Designing a minibinder against an LmrA/YxaF-like regulator

An arginine stands out beside the leucines and phenylalanines of this binding site, offering a positive charge next to an oily, largely helical surface. The target is a transcriptional regulator LmrA/YxaF-like C-terminal domain-containing protein from Actinomycetes.

Target sequence: MFEDYARDFLADPDLDRALRAFFDFTITSMTTGEPARGCLTTKTAIDSKADGERINAALRRLLDGLEDLVRDRLSAEDTRLALPAADAARVLVTMTRGIVVMERVHQDPDRLRATARSLIDMVLAGRRRADPNGR

Starting minibinder, 82 residues: SSKKPPAVAFQLVFELMDLSVDSPEILKEIEKEVQKLIDNTNDKLVKKFLKALKELAKLLLEQVEKKQAKAAAKKKKKKKKN

This is the structural model for those sequences.
């Protein structure tokens, strides 16, 4: 069954691994699908204005839902975040869309994974710069 | 059989977000499976997400069927001109 699929990739108790899995699903999706060619978001905008508006509204609701799930996961570990949980969630979800755009240009999953890793490191930079003399 | 959730299921979520699923059979199956998940979850945030996912799969199915009908009509029109 597909019970709790929406949270399975975020269920890892290690937040770093959970976020890496989150981006790995995005990157794998783009690199194994034959339609990964072409500009997917442009296709939606071009085919029909009325149909495009309905699809965009559905995408907004889906992305808002995904952002809520990511924010909920991040909130449990707020002190590890370089940003408030809401801002971090928005950045992370937004960047899943940016990775799609860059995949169309580079078609290089290792480059995309390196980008995701850098983003996660920035989000999880935490408070370490606050006290360089501490323990 | 009761196995760990496959990575493929999460791959389908991101493929739908990227509008990369164009099989009517797969889109219909996604709607069915997502509806089962909606019916079996008590988590409000998960349910909201799943309802949005179902709606997107439905709209993509409509889009694929419309494109197929348009292609068939164009082919018929070309044939009539000859």

All structures and binding effects here are computed by a model, not measured. The binder meets the target mainly through helices 1 and 3, resting F10, F14, M17, F49 and L56 on nonpolar residues. Each candidate makes substitutions in the parent, the best design so far. Residues belong to the binder unless marked as the target's.

What does A to E at position 7 do?

Prediction: The candidate scores level with the parent and is not kept. In helix 1, A7 rests against target F25, whose ring the glutamate only grazes. Q63 gains hydrogen bonds to target D51 and the backbone of target D47, with no net benefit.

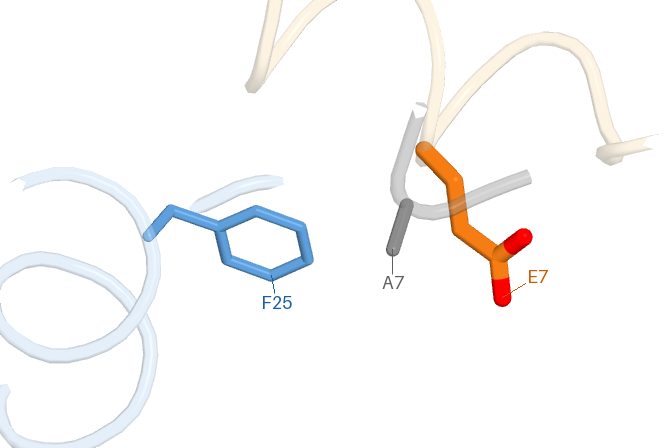
A to E at position 7, with the old side chain in gray, the new one in orange and target F25 in blue. In every panel, a dashed line is a polar contact in that particular model; the text counts only contacts that most of the models share.

What about L to I at position 19, L to H at position 37 and F to I at position 49?

Prediction: Together they diminish binding, so the parent stays. In helix 3, F49 spans target L62, G65, L66 and L69, whereas the smaller isoleucine reaches only G65 and L69. That lost coverage may matter, but the pose also shifts, loop residue 19 trades target L40, I55 and L59 for target R37, and H37 meets target F2.

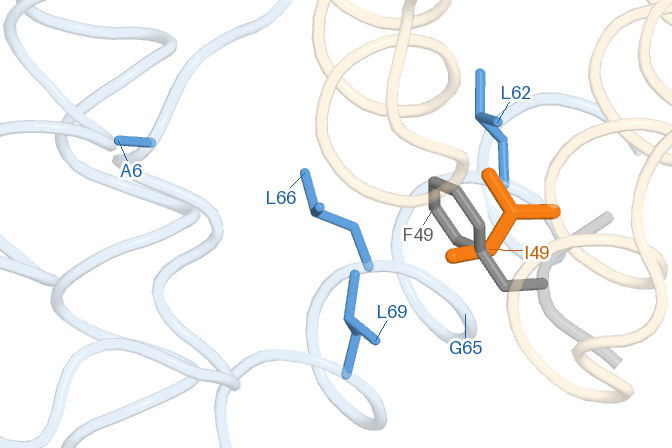
F to I at position 49, with target L62, G65, L66 and L69.

How do E to A at position 15, E to V at position 33 and L to I at position 45 fare?

Prediction: This candidate scores below the parent and is dropped. Neither A15 nor V33 holds a target contact. In helix 3, I45 keeps the leucine's contact with target D72 and adds target D68 and L69, so the contacts do not readily explain the decline.

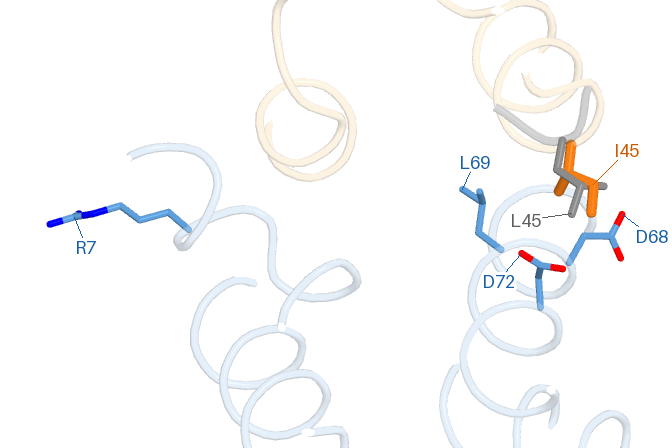
L to I at position 45, with target R7, D68, L69 and D72.

What follows from L to I at position 19 with L to Y at position 59?

Prediction: Binding is expected to diminish, and neither substitution is kept. I19 gives up the leucine's nonpolar packing and only brushes target L40. In helix 3, Y59 stays against target R54 but exchanges target I55 for A58. The binder shifts and loses the salt bridge from D43 to target R7, perhaps because the new shapes fit less well.

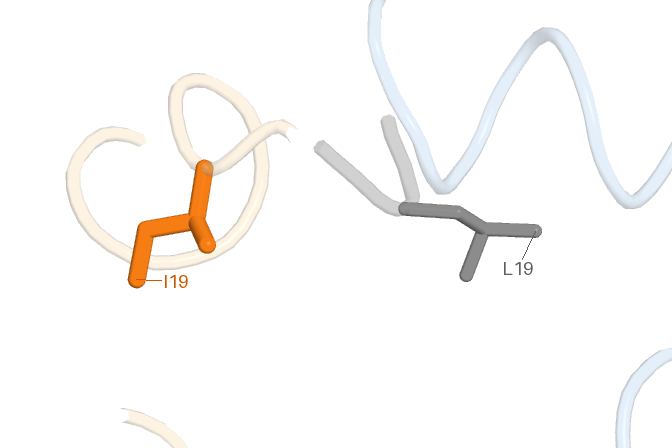
L to I at position 19, with the old binder laid onto the new pose and no target residue near enough to draw.

What happens with F to R at position 10 and L to T at position 19?

Prediction: The pair scores about even with the parent, which stays. Arginine loses the contacts F10 makes with target D8, F9 and F25, and threonine merely skims target L59 in a shifted pose. The contacts leave it unclear why losing so much packing costs so little.

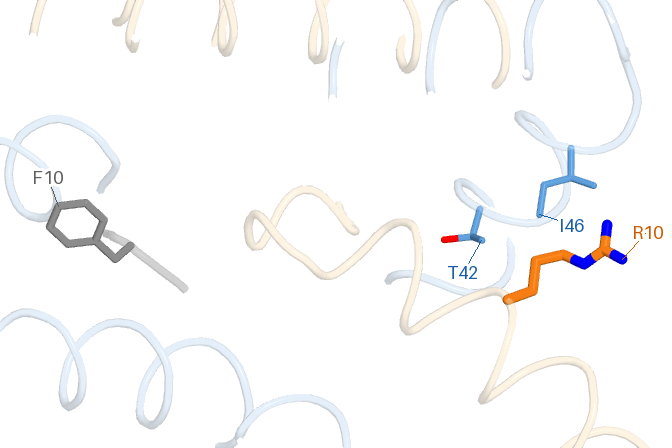
F to R at position 10, with target T42 and I46 and the old binder laid onto the new pose.

How does the binder respond to D to F at position 18 and K to M at position 36?

Prediction: Binding is essentially unchanged, and the pair is set aside. In helix 1, D18 forms a salt bridge with target R97. Phenylalanine instead lies against target R97 and V100 as the pose shifts, so packing may compensate for the lost charge pair. Position 36 stays out of the interface.

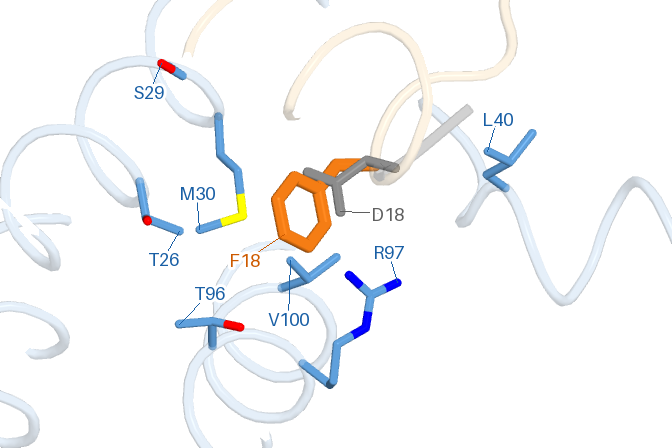
D to F at position 18, with target M30, L40, R97 and V100.

What does I to Q at position 26 do?

Prediction: It boosts binding, and this candidate becomes the parent. Neither side chain at this helix 2 position has a lasting target contact, so the effect is presumably indirect. Elsewhere, Q63 gains a hydrogen bond to target D51 and packing against target I55, while F10 leaves target D8. Similar Q63 contacts accompany E7 without a gain, so they are an incomplete explanation.

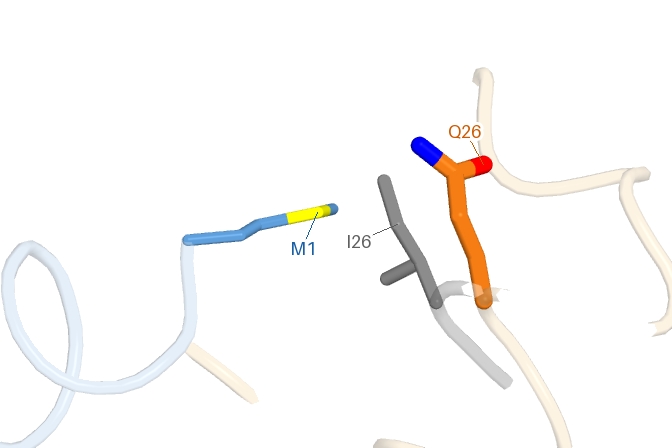
I to Q at position 26, with target M1.

What about L to D at position 16, E to D at position 33 and K to I at position 67?

Prediction: The candidate scores below its parent and is discarded. Position 16, previously out of contact, forms a salt bridge with target R97, I67 settles against target A45, and D33 stays clear. However, the pose shifts, taking F10 off target F9 and F22 and F14 off target F25. The new charge pair may not repay that disturbance of helix 1.

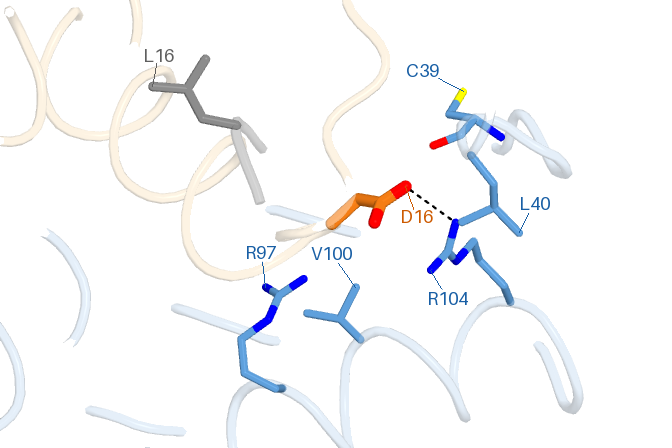
L to D at position 16, with target R97, V100 and R104 and the old binder laid onto the new pose.

How do Q to R at position 11 and V to Y at position 46 fare?

Prediction: They score on a par with the parent and are not carried forward. R11 lies against target F25 as the glutamine does. Where V46 only grazes target L69, the larger tyrosine contacts both it and target A6. The shifted pose adds contacts for P6 and M17 but separates F14 from target F25, possibly an even trade.

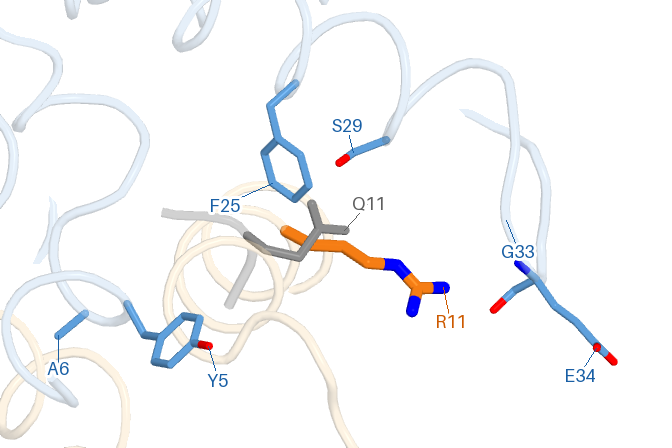
Q to R at position 11, with target Y5, F25 and S29.

What comes of F to N at position 10, V to A at position 46 and E to S at position 62?

Prediction: These substitutions diminish binding, and the parent stands. N10 keeps target F9 and F25 but loses target F22, A46 makes only glancing contact, and S62 gives up the salt bridge to target R54. Lost packing and charge pairing could both contribute, although the tolerated R10 cautions against blaming the missing ring alone.

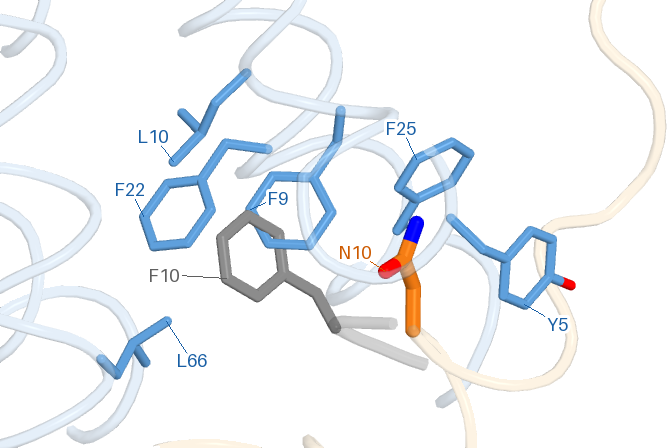
F to N at position 10, with target F9, F22 and F25.

What is the effect of N to S at position 42?

Prediction: The candidate roughly matches the parent, so N42 stays. Neither side chain in this loop engages the target, which may explain the indifference. D18 loses contact with target V100 at no evident cost.

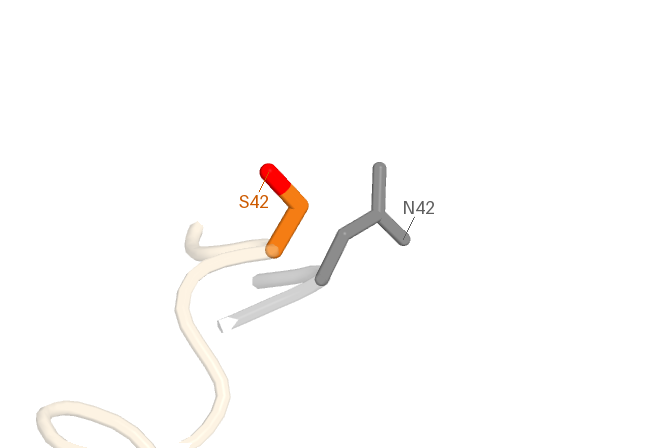
N to S at position 42, with no target residue near enough to draw.

What happens with Q to N at position 11, E to V at position 29 and L to Y at position 45?

Prediction: The combination scores below the parent and is dropped. N11 adds target Y5 and S29 to its contact with target F25, V29 newly reaches target F2, and Y45 touches target L69 as well as D72. These added contacts do not account for the decline.

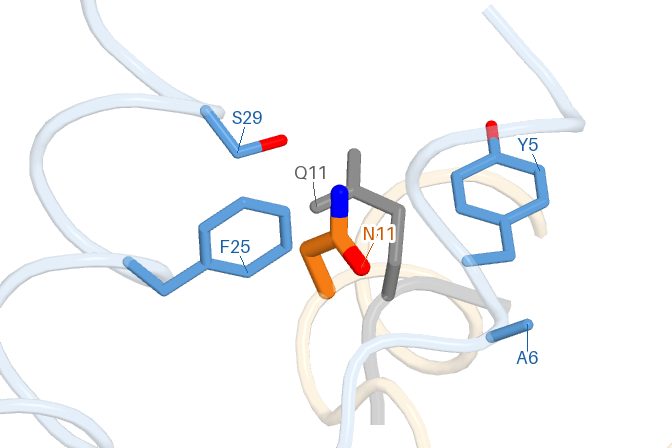
Q to N at position 11, with target Y5, F25 and S29.

What follows from L to Y at position 56 with K to Q at position 67?

Prediction: This candidate scores above the parent and replaces it. In helix 3, Y56 keeps the leucine's contacts with target A58 and L59 and extends to target L62, which M17 releases as the pose shifts. Q67 rests on target A45, which the lysine only brushes. The broad ring plausibly covers the leucine patch better, though neither substitution is tested alone.

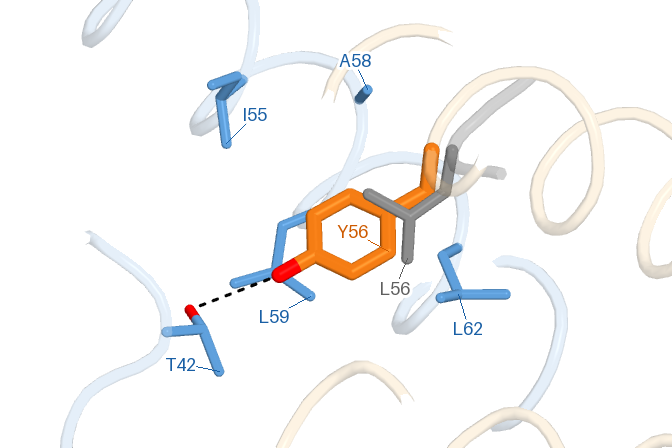
L to Y at position 56, with target I55, A58, L59 and L62.

How do P to L at position 6, L to H at position 45 and L to R at position 59 fare?

Prediction: They sharply diminish binding, and the parent is retained. Residue 59, a leucine lying against target R54 and I55, becomes a positive charge close to that arginine, making repulsion a likely contributor. L6 reaches target L69, but H45 loosens the contact with target D72. The salt bridge from K48 to target D68 disappears, as do the hydrogen bonds from Q63 to target D47 and D51.

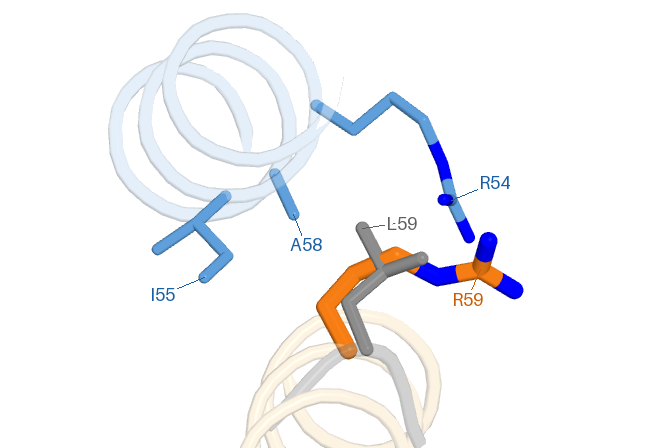
L to R at position 59, with target R54, I55 and A58.

What about P to L at position 6, E to A at position 15 and L to G at position 19?

Prediction: The set boosts binding and is carried forward. While P6 scarcely meets target F9, L6 nestles among target R7, F9, L10 and L69. In the shifted pose, the backbones of L6 and A7 form hydrogen bonds with target D8. Leucine offers a larger nonpolar side chain and a backbone NH that proline lacks, which may help. A15 only grazes target S29, and G19 trades the leucine's contact with target R37 for faint ones with target G38 and L40. Since L6 and A15 also appear in losing candidates, the credit belongs to the combination.

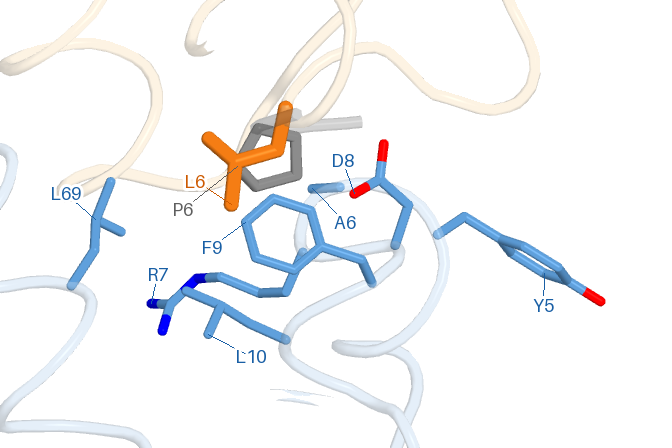
P to L at position 6, with target R7, D8, F9, L10 and L69.

What does L to M at position 37 do?

Prediction: Binding holds about steady, and the parent stays. Neither residue at this helix 2 position keeps a target contact, and P5 slips off target A6 without apparent consequence.

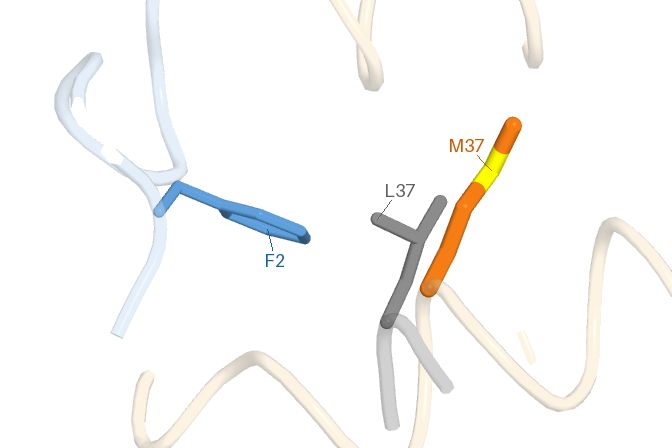
L to M at position 37, with target F2.

How does D to F at position 18 fare on its own?

Prediction: It scores level with the parent and is not adopted. The salt bridge to target R97 again gives way to packing against target R97 and V100. Arginine has a charged tip and a nonpolar stem, which may let it accept either partner.

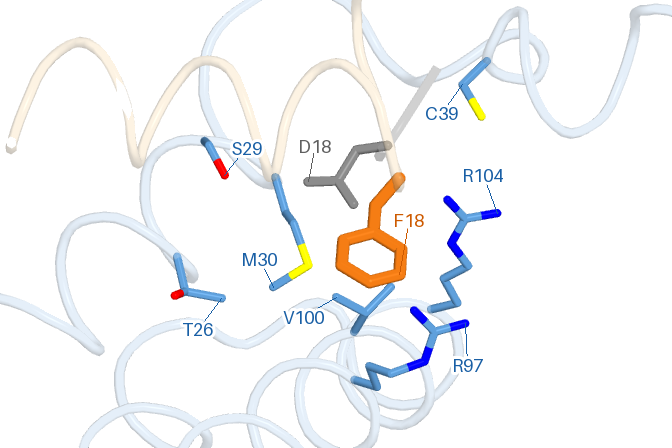
D to F at position 18, with target M30, R97, V100 and R104.

The best design scores far above the start, with a confidently predicted interface. It carries P to L at position 6, E to A at position 15, L to G at position 19, I to Q at position 26, L to Y at position 56 and K to Q at position 67.

Final sequence: SSKKPLAVAFQLVFALMDGSVDSPEQLKEIEKEVQKLIDNTNDKLVKKFLKALKEYAKLLLEQVEKQQAKAAAKKKKKKKKN

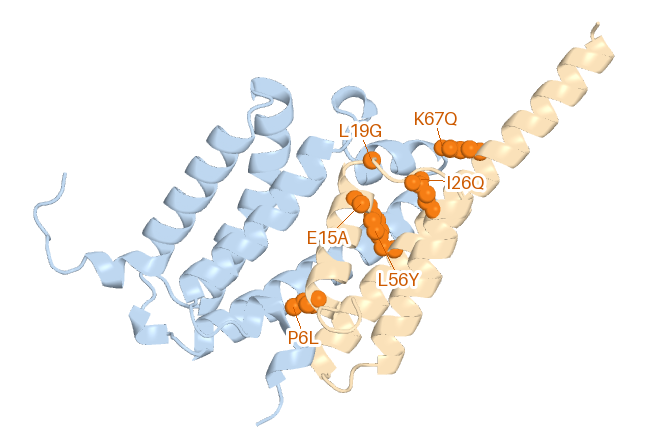
The whole final complex, with the target in pale blue, the binder in pale orange and side chains that differ from the start as orange spheres.

For this target, the predictions favor large nonpolar side chains along helices 1 and 3. L6, F10 and F14 cover the region around target F9, F22 and F25, while M17, F49 and Y56 cover the leucine-rich stretch from target L59 to L69. Complementary charges surround this core, with D43, E55 and E62 facing target R7, R61 and R54, and K48 and K66 facing target D68 and D51. Opposite target R97, position 18 accepts aspartate or phenylalanine, and away from the contacts glutamine is favored over isoleucine at position 26.

The predictions also favor keeping L45, F49 and L59, although their replacements lose only in company with other substitutions. They argue against placing a positive charge beside target R54, and against assuming that extra contacts alone improve a design.